# A nanobody against a Rhodococcus polyketide cyclase

The target is a polyketide cyclase from Rhodococcus. Its modelled binding site lies mostly on β-strands, with a short loop alongside.

Target sequence: MLESMKLSNDIEIVAPADAVWDVIGRRFDKIGDWATAVPSSVALPGSTTADEAPVAGRVCQTGIRMVPNVTEAIVAYDDSTRSLTYEATQKPRFLSVARNHWTVTPVDERRSMVSYDAEVTTRGVLGLLAGWWMLITLRRAGRQVLADLTHYVEHGVPSPRKQAQLERAARRGRHPTIHR

The binder is a 126-residue nanobody, starting from this sequence: QVQLQESGGGLVQPGGSLRLSCAASGFTFKEARMTWVRQAPEKGLEWVSTIIPNTGTVYYKDSVKGRFTVSRDNAKNTLYLQMNSLKPEDAAQYYCAKIFGPSDQKQPKDDPFAYRGQGTQVTVSS

Predicted structure:
């Protein structure tokens, strides 16, 4: 049994559309710089990109032991419309589709509407129960990502929560473990 | 195939009102972000408002907030724009547009409002 679950989140950001798009689209692989949900991220290796995308995709660390990373590939990208679509290429068997879409629409010269859409298609009996909980989780995660994006674009720095996360990661990286 | 047809435009004096309609077909209207855009002579397309499908939340350009009201009737597949307190700068060809979403098969190129109708003219005369 297949069941499709969709989520839409929208927010207005006080920034020009190109500034927002720079973060979401052109710097797709840099989500780890601003999103608390993604402690770190790197560009997906590879020479083949969809359309005129700057990278083929990204690998995002999650900070979740059971799902330590997620690989996402760009499947459609357009700078002129400020839109992109990407899909998870590594996912649990009960998920048949995990697709996300971003659009940045100028409200005026200094403000933008950012639209985030997620579609998840599940299979099997566990999909019914997991789907309902996944929708709640995706809605909450989506709102958090949009809040972190808003802070980052409007202030030019990550949110206080993200800054603390980055500082903890930096301290761990500076701690010497060498016995030589 | 997405089809959109605007109607309800006309000539009105400053301070007057008009109600535009947009008949939609060829897609699942209730799940779509619907947008009003306008084009004045010798100008590009200007975003006016967007209505969100699930919550009914409407986002407006600042210059029209408080004067324009967007609504939708999912049973009739129709989008509405109520325009009050019209100003000369509101005179334009008005289009309703469907924004590309994750359920669409093909993402448009070069025109974020490619899915729009023929438009309806709003003229505000002194």
């Amino acid at each position: 049994m297949l069941e499709s679950m969709k989520l839409s989140n929208d927010i207005e950001i006080v920034a020009p559309a190109d500034a927002v798009w720079d973060v979401i689209g052109r710097r797709f692989d840099k989500i780890g710089d601003w999103a608390t949900a993604v402690p770190s991220s790197v560009a997906l290796p590879g020479s083949t990109t969809a359309d005129e995308a700057p990278v083929a995709g990204r690998v995002c660390q999650t900070g979740i032991r059971m799902v330590p990373n997620v690989t996402e590939a760009i499947v459609a990208y357009d700078d002129s419309t400020r839109s992109l679509t990407y899909e998870a290429t590594q996912k649990p068997r009960f998920l048949s589709v995990a697709r996300n879409h971003w659009t940045v629409t100028p409200v005026d010269e200094r403000r933008s509407m950012v639209s985030y859409d997620a579609e998840v298609t599940t299979r099997g009996v566990l999909g019914l129960l997991a789907g309902w909980w996944m929708l709640i989780t995706l809605r909450r995660a989506g709102r958090q990502v949009l809040a972190d994006l808003t802070h980052y674009v409007e202030h030019g720095v990550p949110s206080p929560r993200k800054q603390a996360q980055l500082e903890r990661a930096a301290r761990r990286g500076r701690h010497p473990t060498i016995h030589r | 195939q997405v089809q959109l047809q605007e109607s309800g435009g006309g000539l009105v004096q400053p301070g007057g009102s008009l109600r535009l309609s947009c008949a939609a077909s060829g897609f699942t209207f209730k799940e779509a972000r619907m947008t009003w855009v306008r084009q004045a002579p010798e100008k590009g397309l200007e975003w006016v408002s967007t209505i969100i499908p699930n919550t009914g939340t409407v986002y407006y350009k600042d210059s029209v907030k408080g004067r324009f009201t967007v609504s939708r009737d999912n049973a009739k597949n129709t989008l509405y724009l109520q325009m009050n307190s019209l100003k000369p700068e509101d005179a334009a060809q008005y289009y309703c547009a469907k924004i590309f979403g994750p359920s669409d098969q093909k993402q448009p190129k070069d025109d974020p409002f490619a899915y729009r109708g023929q438009g309806t003219q709003v003229t505000v005369s002194s």

Every structure and binding outcome here is a computational estimate, and none has been measured. Numbering runs sequentially along each chain and follows no antibody scheme. Each trial mutates the running best binder and is compared with it.

## CDR2 and CDR3 at the target's surface

Binder N54, in CDR2, only grazes target S8. Would an N54→Q variant outcompete the starting design? No, it is predicted to lose. It has no reliable modelled pose, so contacts cannot tell us why.

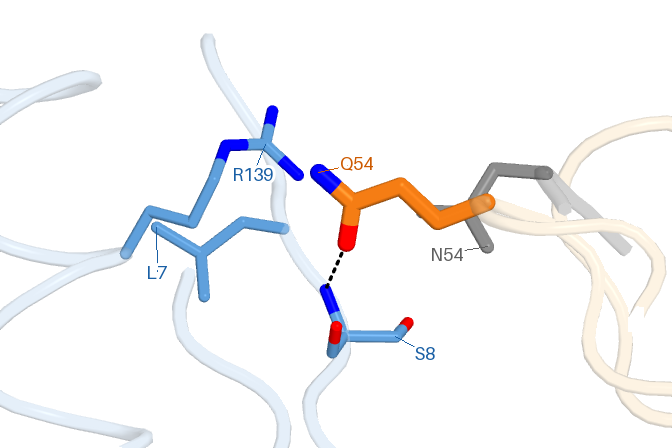
N54→Q is shown with the old side chain in gray, the new one in orange, and target L7, S8 and R139 in blue. Here and below, any dashes link polar atoms that lie close in one sampled model; only those that persist from model to model count as bonds in the text.

In CDR3, binder P108 brushes target T81. What is the net effect of P108→Y? A predicted loss in binding, with no dependable pose. Proline restricts the backbone, so it may help shape the loop while touching little itself.

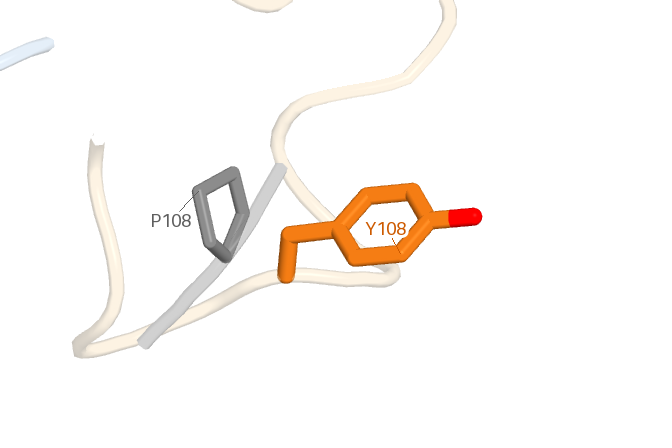
P108→Y is shown with no target residue near enough to draw.

Its neighbour Q107 makes only glancing contact with target D78 and T81. How does predicted affinity respond to Q107→F? It rises, and this variant becomes the running best. F107 packs against target A76, Y77, D78, S83, L84 and H101, suggesting that the ring covers a surface glutamine leaves unused. Binder I99 also gains packing against target T103, and binder F100 a backbone hydrogen bond to target H101.

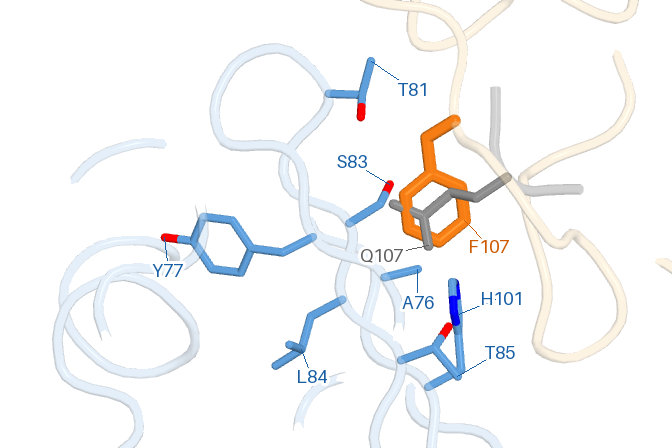
Q107→F is shown among target A76, Y77, T81, S83, L84, T85 and H101.

## CDR3 and the strand bearing target H101

Binder F113 rests against target T105. Would F113→V compete better for the target? No, it is expected to lose by a wide margin, and it cannot be placed with confidence. Valine is probably too short to replace the ring's packing.

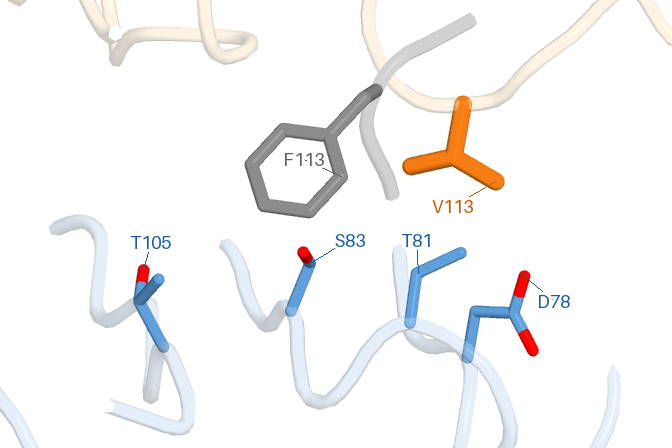
F113→V is laid onto the earlier pose beside target D78, T81, S83 and T105.

Binder G101 lightly touches target H101, while binder D110 hydrogen-bonds to target S80 through backbone and side chain. What does G101→Q/D110→P do to binding overall? The computed loss is large, and the pose is uncertain. Glutamine adds bulk and proline removes a backbone NH, but this pair cannot tell us which matters.

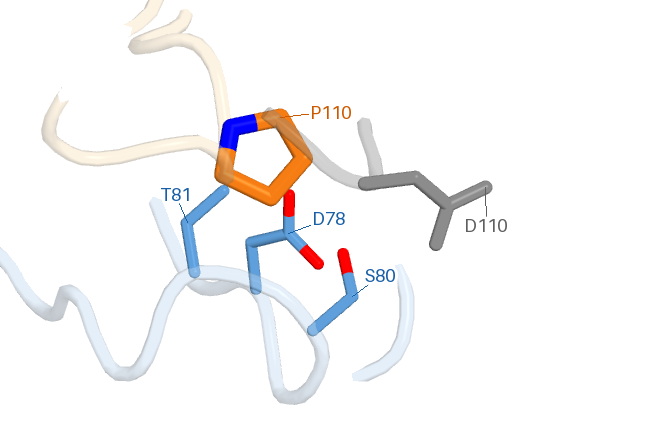
D110→P is laid onto the earlier pose near target D78, S80 and T81.

Binder P53 skims target S8, much as G101 skims target H101. Where does predicted affinity go with P53→T/G101→I? It falls steeply, leaving no trustworthy pose. Either mutation could disturb the shape of its loop.

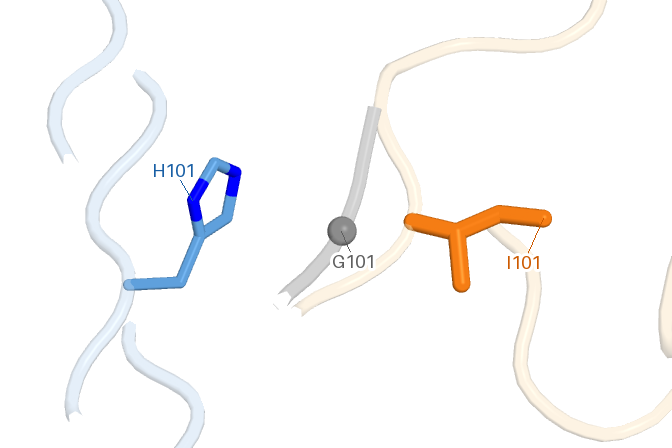
G101→I is shown beside target H101.

Binder F100 packs against target T81 and makes backbone hydrogen bonds to target H101 and T103. Would F100→Y beat the running best? No, the prediction has it losing. Y100 keeps those contacts, but binder F107 loses its packing with target Y77 and L84, and binder K109 loses a salt bridge to target E52. The added hydroxyl may nudge the rest of CDR3 out of place.

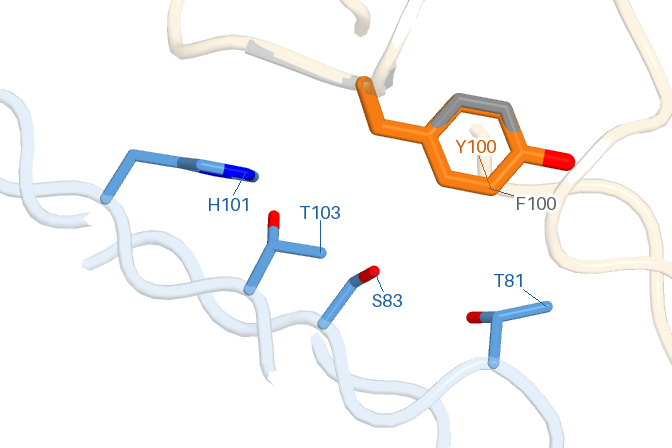
F100→Y is shown with target T81, S83, H101 and T103.

Take binder G101 alone, with its faint contact to target H101. What is the net effect of G101→Y? A large predicted loss, with no reliable pose. This time we can assign the effect to one position, which probably lacks room for a bulky side chain or needs glycine's backbone freedom.

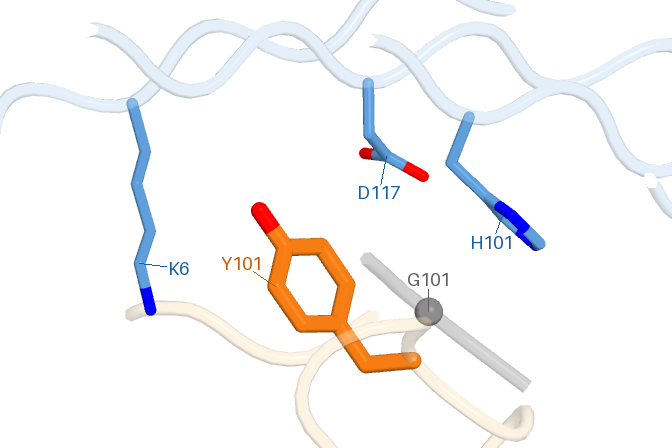
G101→Y is shown with target K6, H101 and D117.

## Contacts across the three loops

In CDR1, binder R33 forms salt bridges with target D10 and D117, and both hydrogen-bonds to and packs against target S115. How does R33→E change predicted affinity? It drops sharply, and no convincing pose emerges. The likely cause is a negative charge facing two acidic residues where a positive one had bridged them.

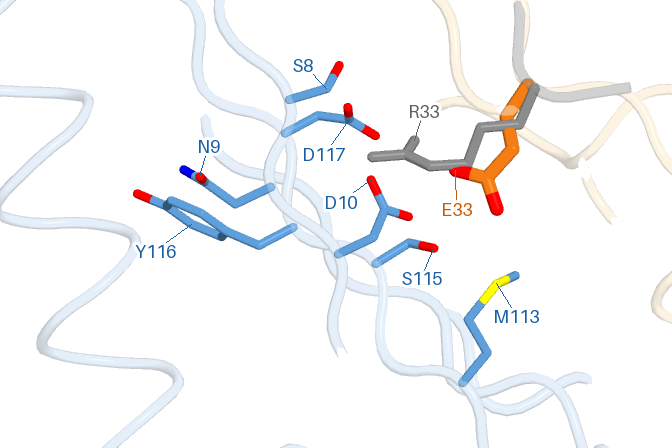
R33→E is laid onto the earlier pose near target residues including D10, S115 and D117.

Binder D111 grazes target T81, and binder F113 lies against target T105. Would D111→S/F113→H outcompete the running best? No, it is predicted to trail far behind, with its placement uncertain. Given the valine result, we may suspect that the smaller, more polar histidine packs poorly, though D111→S could contribute.

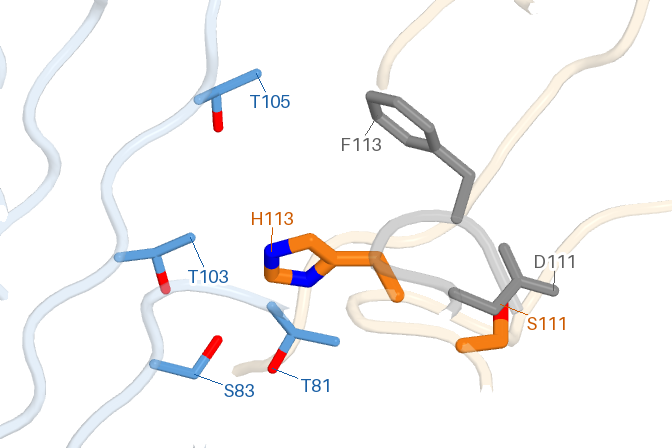
D111→S/F113→H is laid onto the earlier pose with target T81, S83, T103 and T105.

In CDR2, binder I52 packs against target D10. What does I52→N do to binding on balance? It brings a large predicted gain and joins the running best. N52 hydrogen-bonds to target D10 and to the backbone of target S8, and packs against that serine. An amide seems to suit this polar strand better than a hydrocarbon does. Nearby, binder R33 and N54 gain hydrogen bonds to the target backbone at N9 and S8 respectively, and binder P53 settles against target S8.

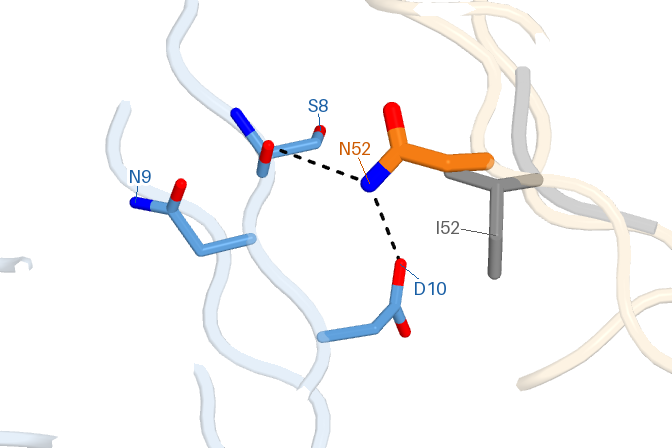
I52→N is shown with target S8, N9 and D10.

Binder N54 now packs against target S8 and hydrogen-bonds to its backbone and side chain. What happens to predicted affinity with N54→Q in this setting? It holds about steady, and N54 stays. Q54 hydrogen-bonds to the target backbone at K6 and S8 and to target R139, and packs against target L7, apparently an even trade. The same mutation lost earlier, so its effect seems to depend on the surrounding design.

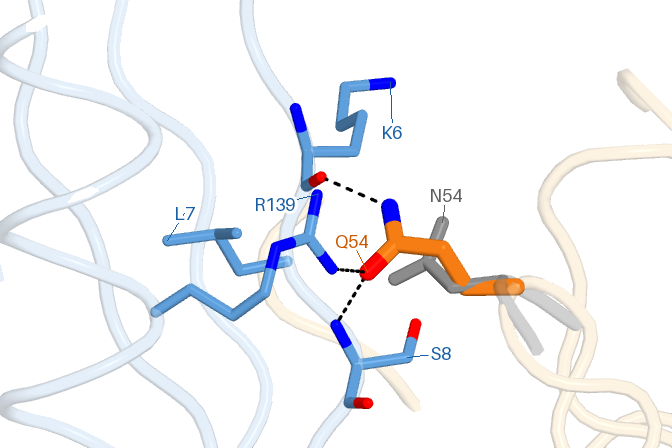
N54→Q is shown with target K6, L7, S8 and R139.

## Along the length of CDR3

Binder S103 has no lasting contact with the target. Would S103→G win against the running best? No, it is predicted to lose heavily. G103 brushes target E119, binder N54 and Y59 gain packing against target L7 and E12 respectively, and binder R33 loses packing against target D10. These shifts do not explain so large a loss; perhaps glycine makes the loop too flexible.

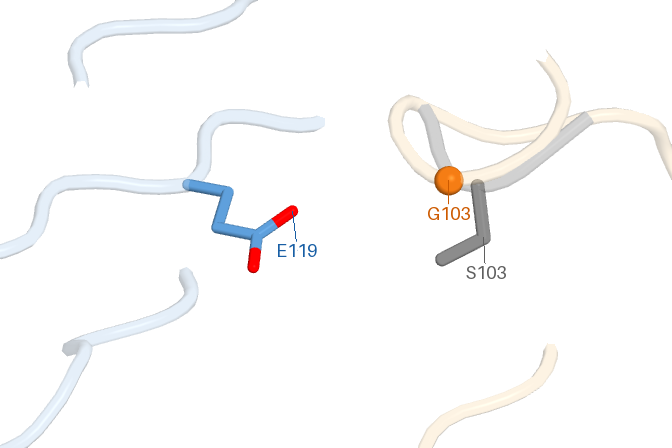
S103→G is shown near target E119.

Binder F100 now packs against target T81 and makes a backbone hydrogen bond to target H101, while binder D110 still bonds to target S80. What is the net effect of F100→T/D110→G? A predicted gain, so both mutations are carried forward. T100 hydrogen-bonds to target S83, H101 and T103, packs against the first and makes backbone bonds to the other two. G110 keeps the backbone bond to target S80.

Elsewhere, binder G101 gains a backbone bond to target H101, and binder P108 and P112 pack against target T81 and P106 respectively, although binder E31 and R33 give up some contact. Threonine's hydroxyl is a tempting explanation, but neither mutation is tested alone.

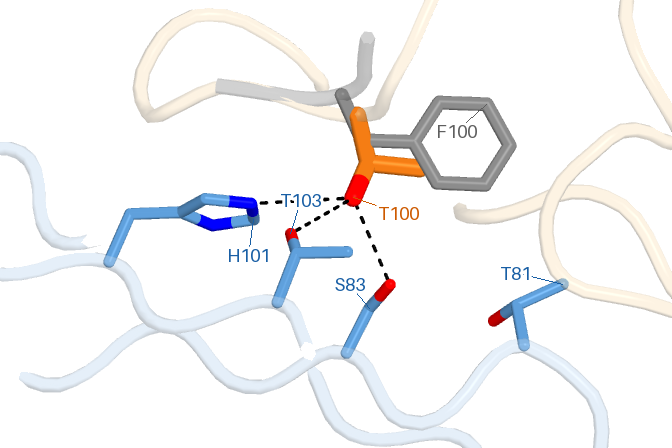
F100→T is shown with target T81, S83, H101 and T103.

Binder G101 holds that backbone bond to target H101, while binder D111 just reaches target S80 and T81. How does predicted affinity move with G101→Q/D111→Y? It falls a long way. Q101 only grazes target H101, Y111 touches no more than aspartate did, and binder P108 loses its packing against target T81. This fits a need for glycine at binder position 101, without clearing Y111.

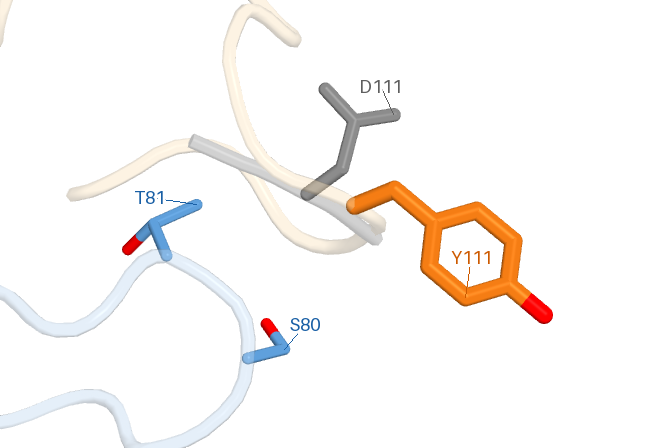
D111→Y is shown with target S80 and T81.

Binder F107 covers the patch around target Y77 and L84, and binder F113 packs against target T105 and P106. Would F107→Q/F113→V outcompete the running best? No, it is expected to bind far more weakly. Q107 merely brushes target T81, V113 has no stable contact, and binder T100 and G101 lose their bonds to target S83 and H101 respectively. The earlier single mutations suggest that both rings contribute.

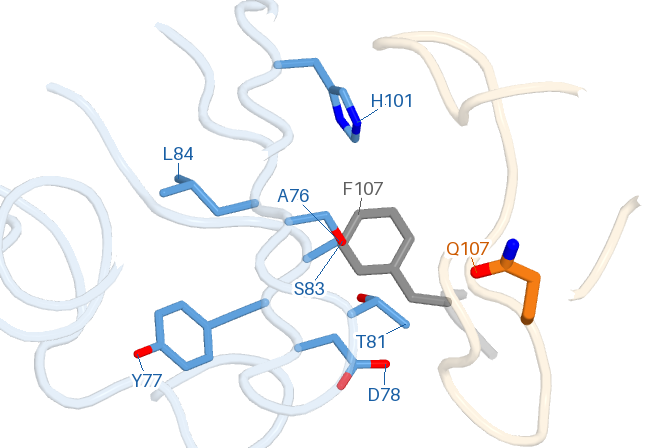
F107→Q is shown among target A76, Y77, D78, T81, S83, L84 and H101.

## The whole interface

The overall best design carries I52→N/F100→T/Q107→F/D110→G. It is predicted to bind far better than the start, and its interface is modelled with confidence.

Its sequence is: QVQLQESGGGLVQPGGSLRLSCAASGFTFKEARMTWVRQAPEKGLEWVSTINPNTGTVYYKDSVKGRFTVSRDNAKNTLYLQMNSLKPEDAAQYYCAKITGPSDQKFPKGDPFAYRGQGTQVTVSS

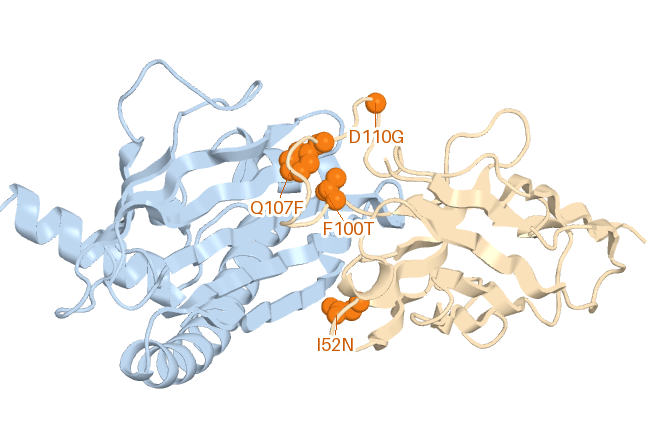
The final complex shows the target in pale blue and the binder in pale orange, with side chains that differ from the start as orange spheres.

So what does this target want from a binder? Around target S8, D10 and D117, the predictions favor polar partners: a positive charge at binder position 33 and a hydrogen-bonding amide at 52. In CDR3, they favor phenylalanine at 107, over target Y77 and L84, and at 113, against target T105 and P106. They also favor glycine at binder position 101 and, as a pair, threonine at 100 with glycine at 110.

Other modelled contacts go untested by mutation. Binder W47 and Y59 pack around target M113, while binder E31, D62 and K109 form salt bridges with target K6, R111 and D78 respectively.

In the binder, the predictions argue against an acid at 33, tyrosine at 100, bulk at 101 and giving up either phenylalanine at 107 or 113. They also favor keeping S103 and P108, which may hold CDR3 in shape even where they touch little of the target.